Side-chain preferences of a nanobody against a Serratia toxin

An aspartate on a helix of the target, a toxin from Serratia, places a negative charge in a site that is otherwise contacted largely through packing. The site combines a strand near the toxin's N-terminus with a helical surface of nonpolar and basic side chains.

Target sequence: MPIYKLSVLADEDIYHIVRYTLQHFGLTQAKRYHEELIKVFELLAQNAGLGAECHWVCQDMRRFQYKKHGIYIIKQGDEVLISRVLHQSMDIEALDFPT

Starting nanobody sequence: EVQLVESGGGVVQPGRSLRLSCAASGFFFIFYAMHWVRQAPGKGLEWIGNILAGGTLKYNPSLKSLVTISRDDSTNTLYLQMNSLRAEDTAIYYCARPFAGFTSPGYYAYWGKGTLVTVSS

Here is the predicted structure of the unmutated complex.
Amino acid sequence: MPIYKLSVLADEDIYHIVRYTLQHFGLTQAKRYHEELIKVFELLAQNAGLGAECHWVCQDMRRFQYKKHGIYIIKQGDEVLISRVLHQSMDIEALDFPT
Amino acid sequence: EVQLVESGGGVVQPGRSLRLSCAASGFFFIFYAMHWVRQAPGKGLEWIGNILAGGTLKYNPSLKSLVTISRDDSTNTLYLQMNSLRAEDTAIYYCARPFAGFTSPGYYAYWGKGTLVTVSS
Repeated sequence: MPIYKLSVLADEDIYHIVRYTLQHFGLTQAKRYHEELIKVFELLAQNAGLGAECHWVCQDMRRFQYKKHGIYIIKQGDEVLISRVLHQSMDIEALDFPT
Repeated sequence: EVQLVESGGGVVQPGRSLRLSCAASGFFFIFYAMHWVRQAPGKGLEWIGNILAGGTLKYNPSLKSLVTISRDDSTNTLYLQMNSLRAEDTAIYYCARPFAGFTSPGYYAYWGKGTLVTVSS
């Protein structure tokens, strides 16, 4: 069964998203959104062709939009790497995308 | 930054008990399963057990009678209680955090540096 991994930066992205959600909307919402993101990661692990190609970021990189966040993935053999999880309003040109 | 810091290791005599701690920071501890893993000299990694975010426990069947895992979510601390220690329990003991959403052994994103336990006369 295909699995996913999270880059160090994607793990940090999730921490900041959850922290923001906790601060503004409370623990119940933070836990719910964290679980929603996990379900999306599982979906992407099973269907790595979802989302749009974004070769201008990195060769073979794809971007899947979930609510206000873009989830950036790259398929690596039988695994999917979640490279970044970024708010749609962020200027991504200066950011690192682990591969 | 995720950090996991094990403590409580040292030299102990056979038959004694020891409690290890793992201090966690840089993530929402209450959302993650946490694992204990050990590596004896010259051996591979051996999974000891885990405790899920909700408190559910699983243990390696070969170690179940010797160990107890607990967590304190108010202090972000994971514990391993070991009883009736034997020379074969000599190992470096690690706490590990999986990738978000994972609970099974073998999918660890972060490890501590480990704490050495030596069981010797």

Residues are numbered sequentially along each chain, without an antibody scheme. All structures and effects described here are predictions from a structural model, plausible but not verified by measurement.

In the starting design, the aspartate, D11, forms a salt bridge with binder R97 and a hydrogen bond with binder Y110. Also in CDR3, F99, A100, F102 and Y107 lie along target residues I3 to L6, while F28, F31 and Y32 of CDR1 rest on the helical surface. Each round mutates the best design so far and is compared with it.

When F99Y is applied, binding to the target is predicted to strengthen. The tyrosine in CDR3 lies against target K5 and L6, as the phenylalanine does. Binder Y107 gains contact with target K5 and a hydrogen bond to the backbone of Y4, while binder Y110 loses its hydrogen bond to target D11. The added hydroxyl may help the loop settle along the strand without sacrificing ring packing. The mutation is carried forward.

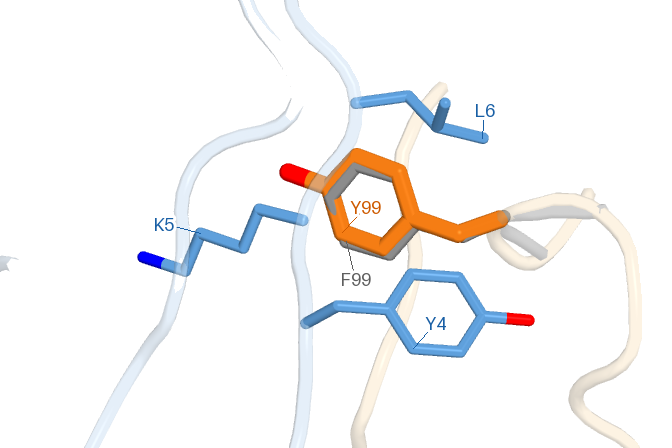
F99Y, with the old side chain in gray, the new one in orange, and target residues Y4, K5 and L6 in blue. These views use one predicted model apiece and draw its polar contacts as dashes; the text goes by what most predictions agree on, which may be fewer bonds.

With F28G/Y99L applied, predicted binding is greatly reduced. Glycine removes the CDR1 ring that covers target Y15, V18, R19 and L22, and leucine replaces the ring against target K5 and L6. The variant cannot be placed reliably on the toxin, and either loss could be responsible.

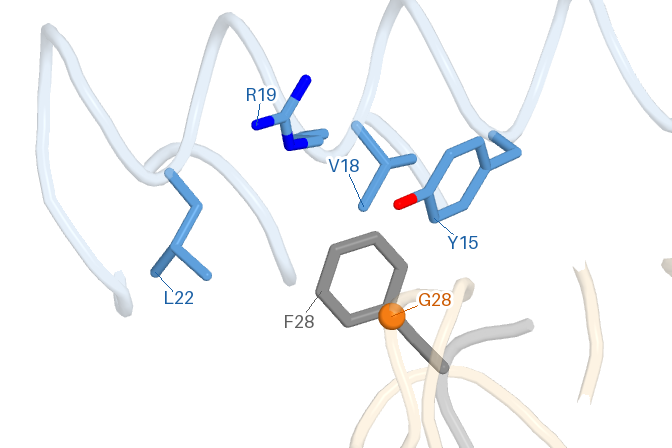
F28G beside target Y15, V18, R19 and L22.

Incorporating F102S is expected to reduce affinity sharply. The CDR3 phenylalanine leans on target Y4, whereas serine holds no lasting contact, probably being too short and polar. Binder A100 also leaves target I38, and binder Y107 loses its hydrogen bond to the strand.

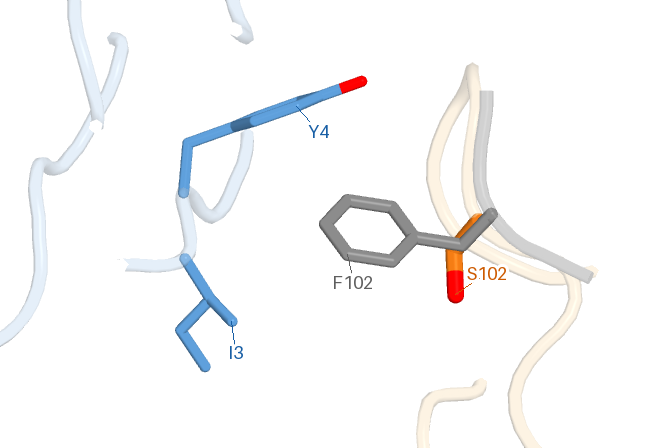
F102S beside target I3 and Y4.

The modelled outcome of Y99S/G106D is a large loss of binding. Serine gives up target K5 and L6, and binder Y107 loses its hold on target Y4 and K5. A new hydrogen bond from binder Y32 to target H34 evidently does not compensate. CDR3 position 106 makes no stable contact in either form, although replacing a glycine could alter the loop.

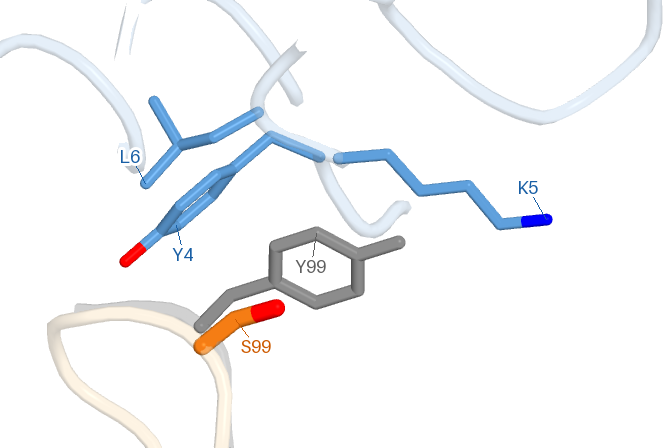
Y99S with target Y4, K5 and L6.

Consider F31S, which is predicted to hurt binding severely. This CDR1 ring sits among target V18, L27, A30, K31 and H34, of which serine retains only H34. Binder F28 shifts toward the vacated surface and abandons target Y15, R19 and L22, suggesting that one ring cannot cover both patches.

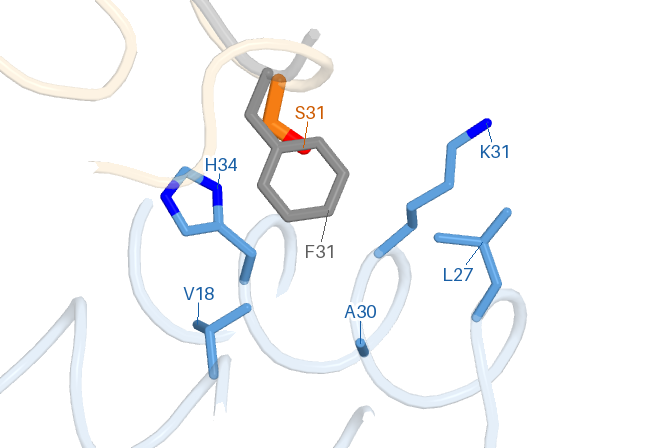
F31S among target V18, L27, A30, K31 and H34.

When F28E/F31Y is applied, computed binding weakens greatly, and no dependable arrangement of the complex emerges. Glutamate brings a charge to the largely nonpolar patch around target V18 and L22, and tyrosine adds a hydroxyl to the ring near target L27 and A30. Either group could be costly to bury.

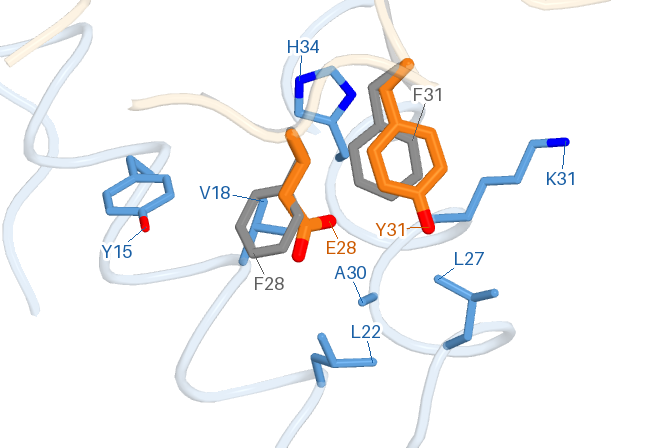
F28E/F31Y laid onto the earlier design's pose, with target residues including Y15, V18, L22, L27 and H34.

With Y99N/Y110F applied, binding is expected to be much reduced. Asparagine removes the ring against target K5 and L6, while phenylalanine strips the hydroxyl from the CDR3 residue beside target D11. The variant's position is uncertain, so its contacts cannot apportion the loss.

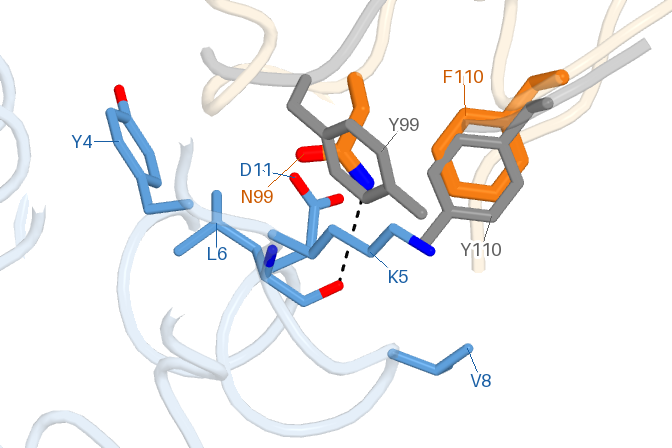
Y99N/Y110F with target Y4, K5, L6, V8 and D11.

Incorporating F28H is predicted to lower affinity steeply, and it leaves the nanobody without a well-defined placement. Histidine keeps a flat ring but is smaller and more polar than phenylalanine. The patch formed by target Y15, V18, R19 and L22 therefore appears to need nonpolar character more than a ring as such.

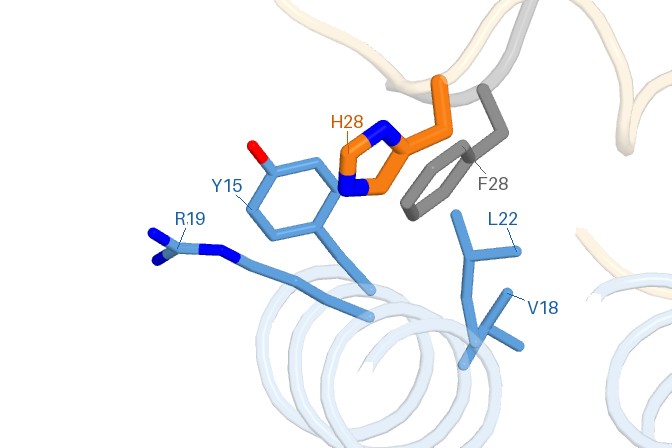
F28H facing target Y15, V18, R19 and L22.

The computed outcome of G26F/A100Q is a large loss of binding, with no trustworthy structure for the complex. Beforehand, G26 in CDR1 only grazes target Y15, while binder A100 touches target I38 and hydrogen bonds through its backbone to target Y4. Glutamine may crowd this close approach, though the lost glycine could also matter.

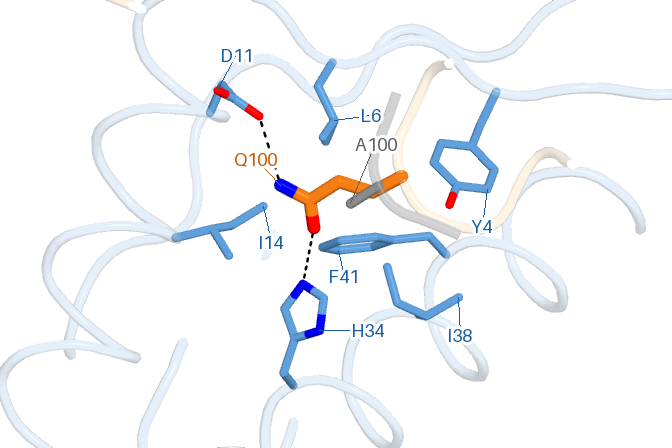
A100Q with target residues including Y4, L6, D11, H34 and I38.

Consider F28E/Y107K, which greatly weakens predicted binding. The nonpolar contact with target Y15, V18, R19 and L22 again gives way to a charge. Lysine replaces a CDR3 tyrosine that touches target I3 and K5 and bonds to the backbone of Y4. No reliable complex remains to show which change costs more.

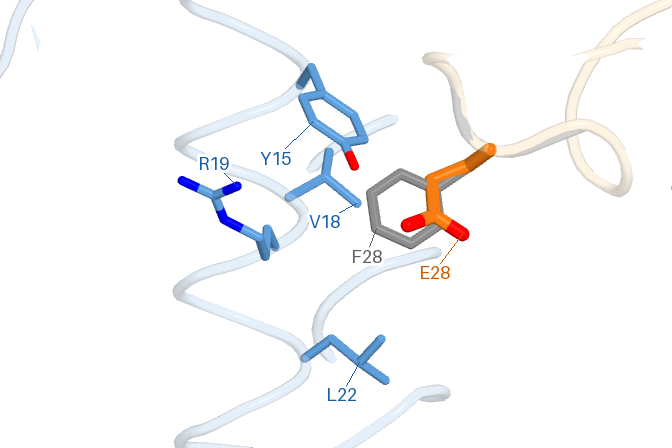
F28E laid onto the earlier design's pose, beside target Y15, V18, R19 and L22.

When F31Q is applied, modelled binding weakens drastically, and the nanobody's placement becomes uncertain. Glutamine is longer than serine, yet it too is a poor substitute for the ring. The surface around target V18, L27 and A30 seems to call for a broad, nonpolar partner.

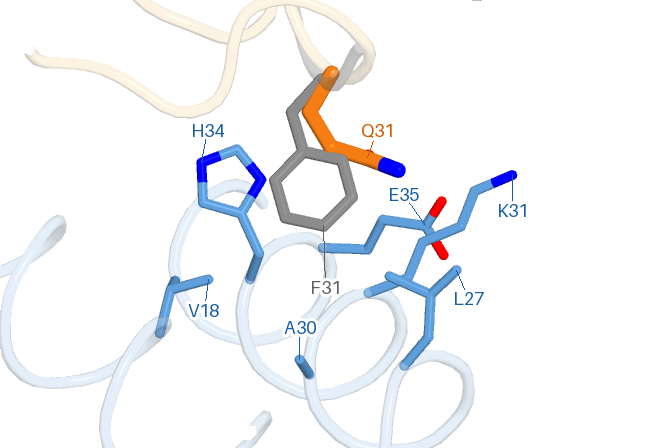
F31Q laid onto the earlier design's pose, among target V18, L27, A30, K31, H34 and E35.

With Y99D/G101I applied, expected binding is greatly reduced, and no convincing bound geometry results. Aspartate could in principle pair with target K5, but it forfeits the ring's packing there. Isoleucine adds branched bulk where a CDR3 glycine just brushes target Y4 and I38, and may distort the loop.

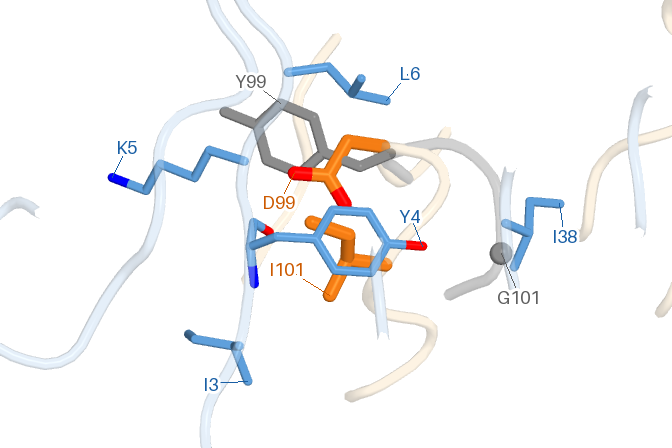
Y99D/G101I laid onto the earlier design's pose, with target I3, Y4, K5, L6 and I38.

Incorporating Y99S alone is predicted to reduce affinity markedly. The tyrosine's packing against target K5 and L6 dwindles to a glancing contact with L6. Serine here is thus sufficient for a large loss without G106D, most likely because it cannot reach across the surface that the ring covers.

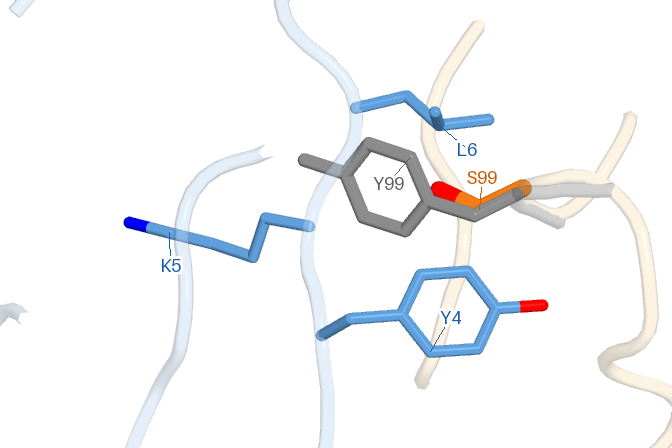
Y99S beside target Y4, K5 and L6.

The predicted outcome of F28I is no real change in binding. Isoleucine keeps target Y15 but gives up V18, R19 and L22, while binder Y32 picks up contact with target H34. Set against histidine, this suggests that a nonpolar side chain can serve even with less coverage. The best design so far retains F28.

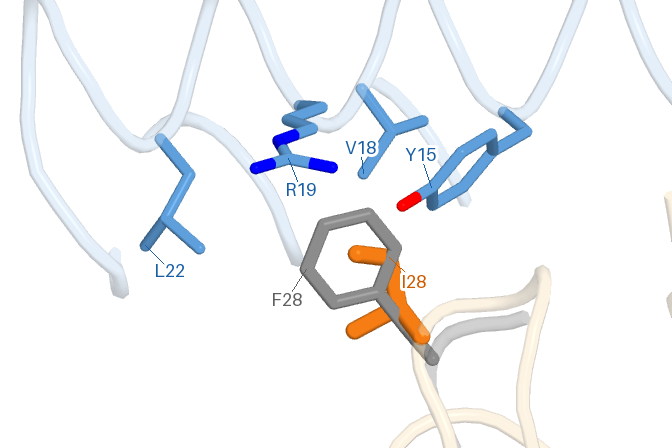
F28I facing target Y15, V18, R19 and L22.

Consider F27L, which is computed to hurt binding badly. This CDR1 phenylalanine only skims target Y15, and leucine makes no persistent contact, yet CDR3 rearranges. Binder Y99 trades target K5 for D11, and binder A100 moves from target Y4 and I38 to D11 and I14. The direct contacts do not explain the loss; the ring may instead support the shape of the loops.

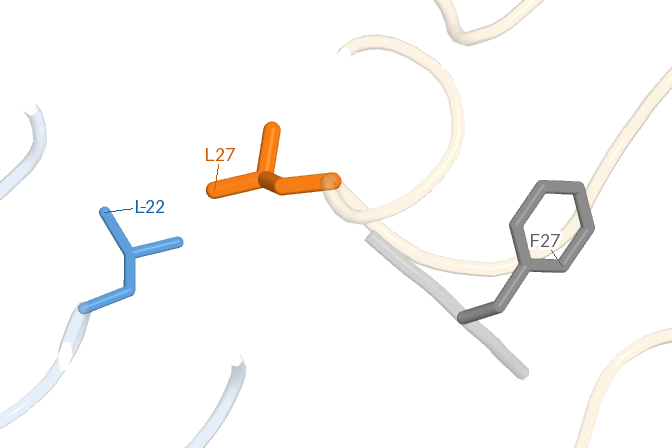
F27L near target L22, with the old binder laid onto the new pose.

When G54D/F102M is applied, binding is expected to strengthen. Methionine preserves the contact with target Y4, plausibly because it is long and nonpolar where serine is not. Position 54, in CDR2, has no stable contact before or after. Binder Y110 regains its hydrogen bond to target D11, while binder A100 loses target I38 and binder Y107 loses its bond to the strand. Neither mutation can be credited alone, and both are carried forward.

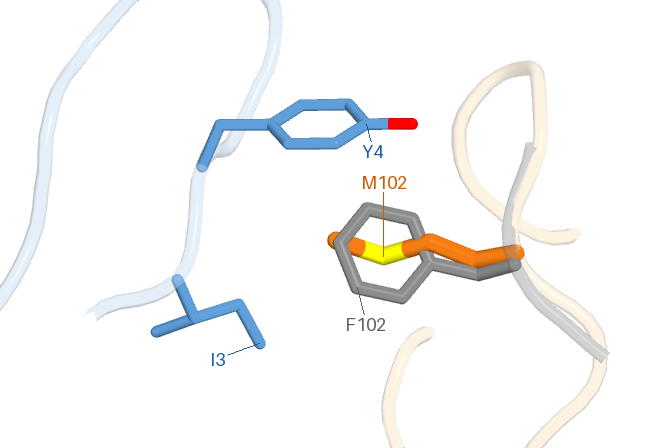
F102M beside target I3 and Y4.

With Y107S/Y108L applied, predicted binding is enhanced. Serine relinquishes the contact with target I3, neighbouring position 108 has no lasting contact as either residue, and binder Y110 again loses its hydrogen bond to target D11. The contacts do not account for the gain, which might arise within CDR3 itself. Both mutations enter the best design so far.

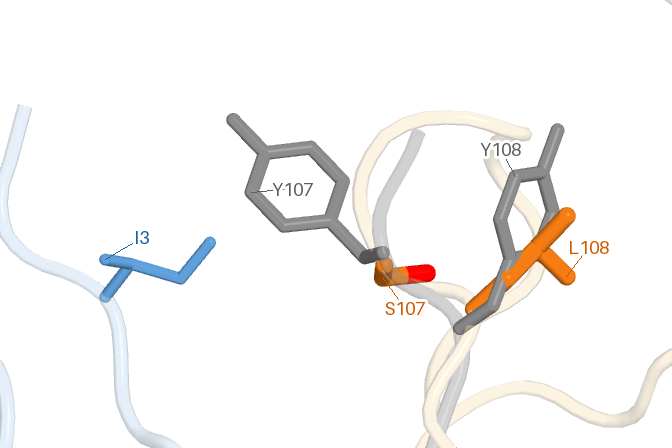
Y107S/Y108L near target I3.

Incorporating F31E/G101W is expected to cut affinity severely, and the complex can no longer be modelled with confidence. Glutamate puts a charge where the ring meets target V18, L27 and A30, while tryptophan demands room beside target Y4 and I38. Either could disrupt the fit.

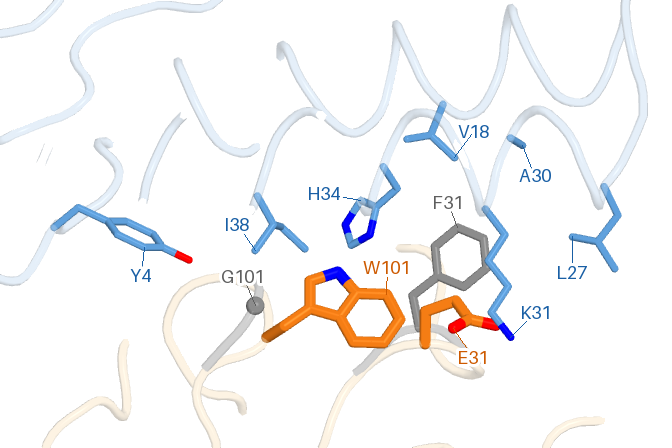
F31E/G101W laid onto the earlier design's pose, with target residues including Y4, V18, L27, H34 and I38.

The modelled outcome of F28L/M102S is a loss of binding. Leucine keeps target Y15 and V18 but not R19 or L22, and serine lets go of target Y4. Since isoleucine is tolerated at binder position 28 and serine alone is harmful at 102, M102S is the likelier cause, although this round does not isolate it.

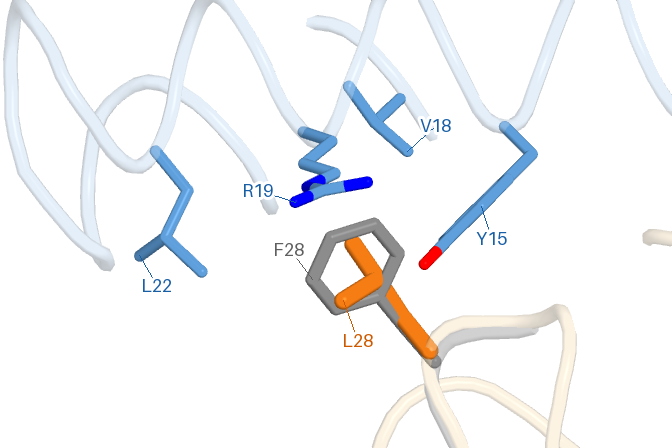
F28L facing target Y15, V18, R19 and L22.

The best design overall carries G54D/F99Y/F102M/Y107S/Y108L. It is predicted to bind far better than the starting design, and its interface is modelled with confidence.

Final nanobody sequence: EVQLVESGGGVVQPGRSLRLSCAASGFFFIFYAMHWVRQAPGKGLEWIGNILADGTLKYNPSLKSLVTISRDDSTNTLYLQMNSLRAEDTAIYYCARPYAGMTSPGSLAYWGKGTLVTVSS

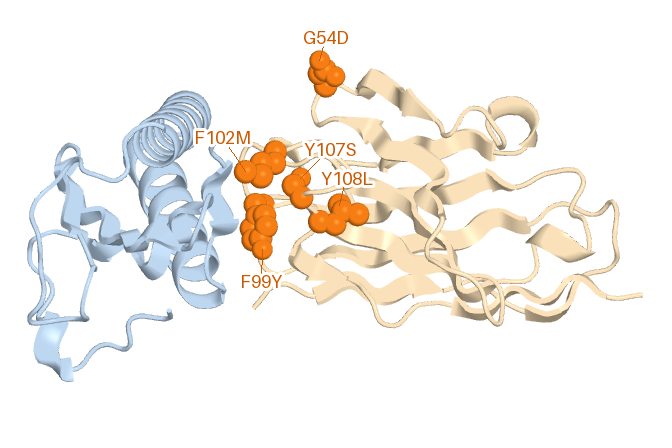
The whole final complex, with the target in pale blue, the binder in pale orange and the side chains that differ from the start as orange spheres.

The predictions favor a binder that covers the toxin's helical surface with nonpolar CDR1 side chains. Binder position 31 does best as phenylalanine, set among target V18, L27, A30, K31 and H34. Binder position 28 accepts phenylalanine or isoleucine against target Y15, and binder F27 is worth keeping despite its slight direct contact.

In CDR3, they favor tyrosine at 99 against target K5 and L6, and a sizeable nonpolar residue such as methionine or phenylalanine at 102 against target Y4. The best design also retains the backbone hydrogen bond from binder A100 to target Y4, and meets target D11 with a salt bridge from R97 and packing from Y110, though none of these three binder residues is varied alone. The tyrosines at binder positions 107 and 108 are dispensable when replaced together by serine and leucine.

The predictions disfavor small or polar replacements at binder positions 28, 31, 99 and 102. Charges at 28, 31 or 99 and added bulk at 100 or 101 also appear best avoided, although that evidence comes only from paired mutations.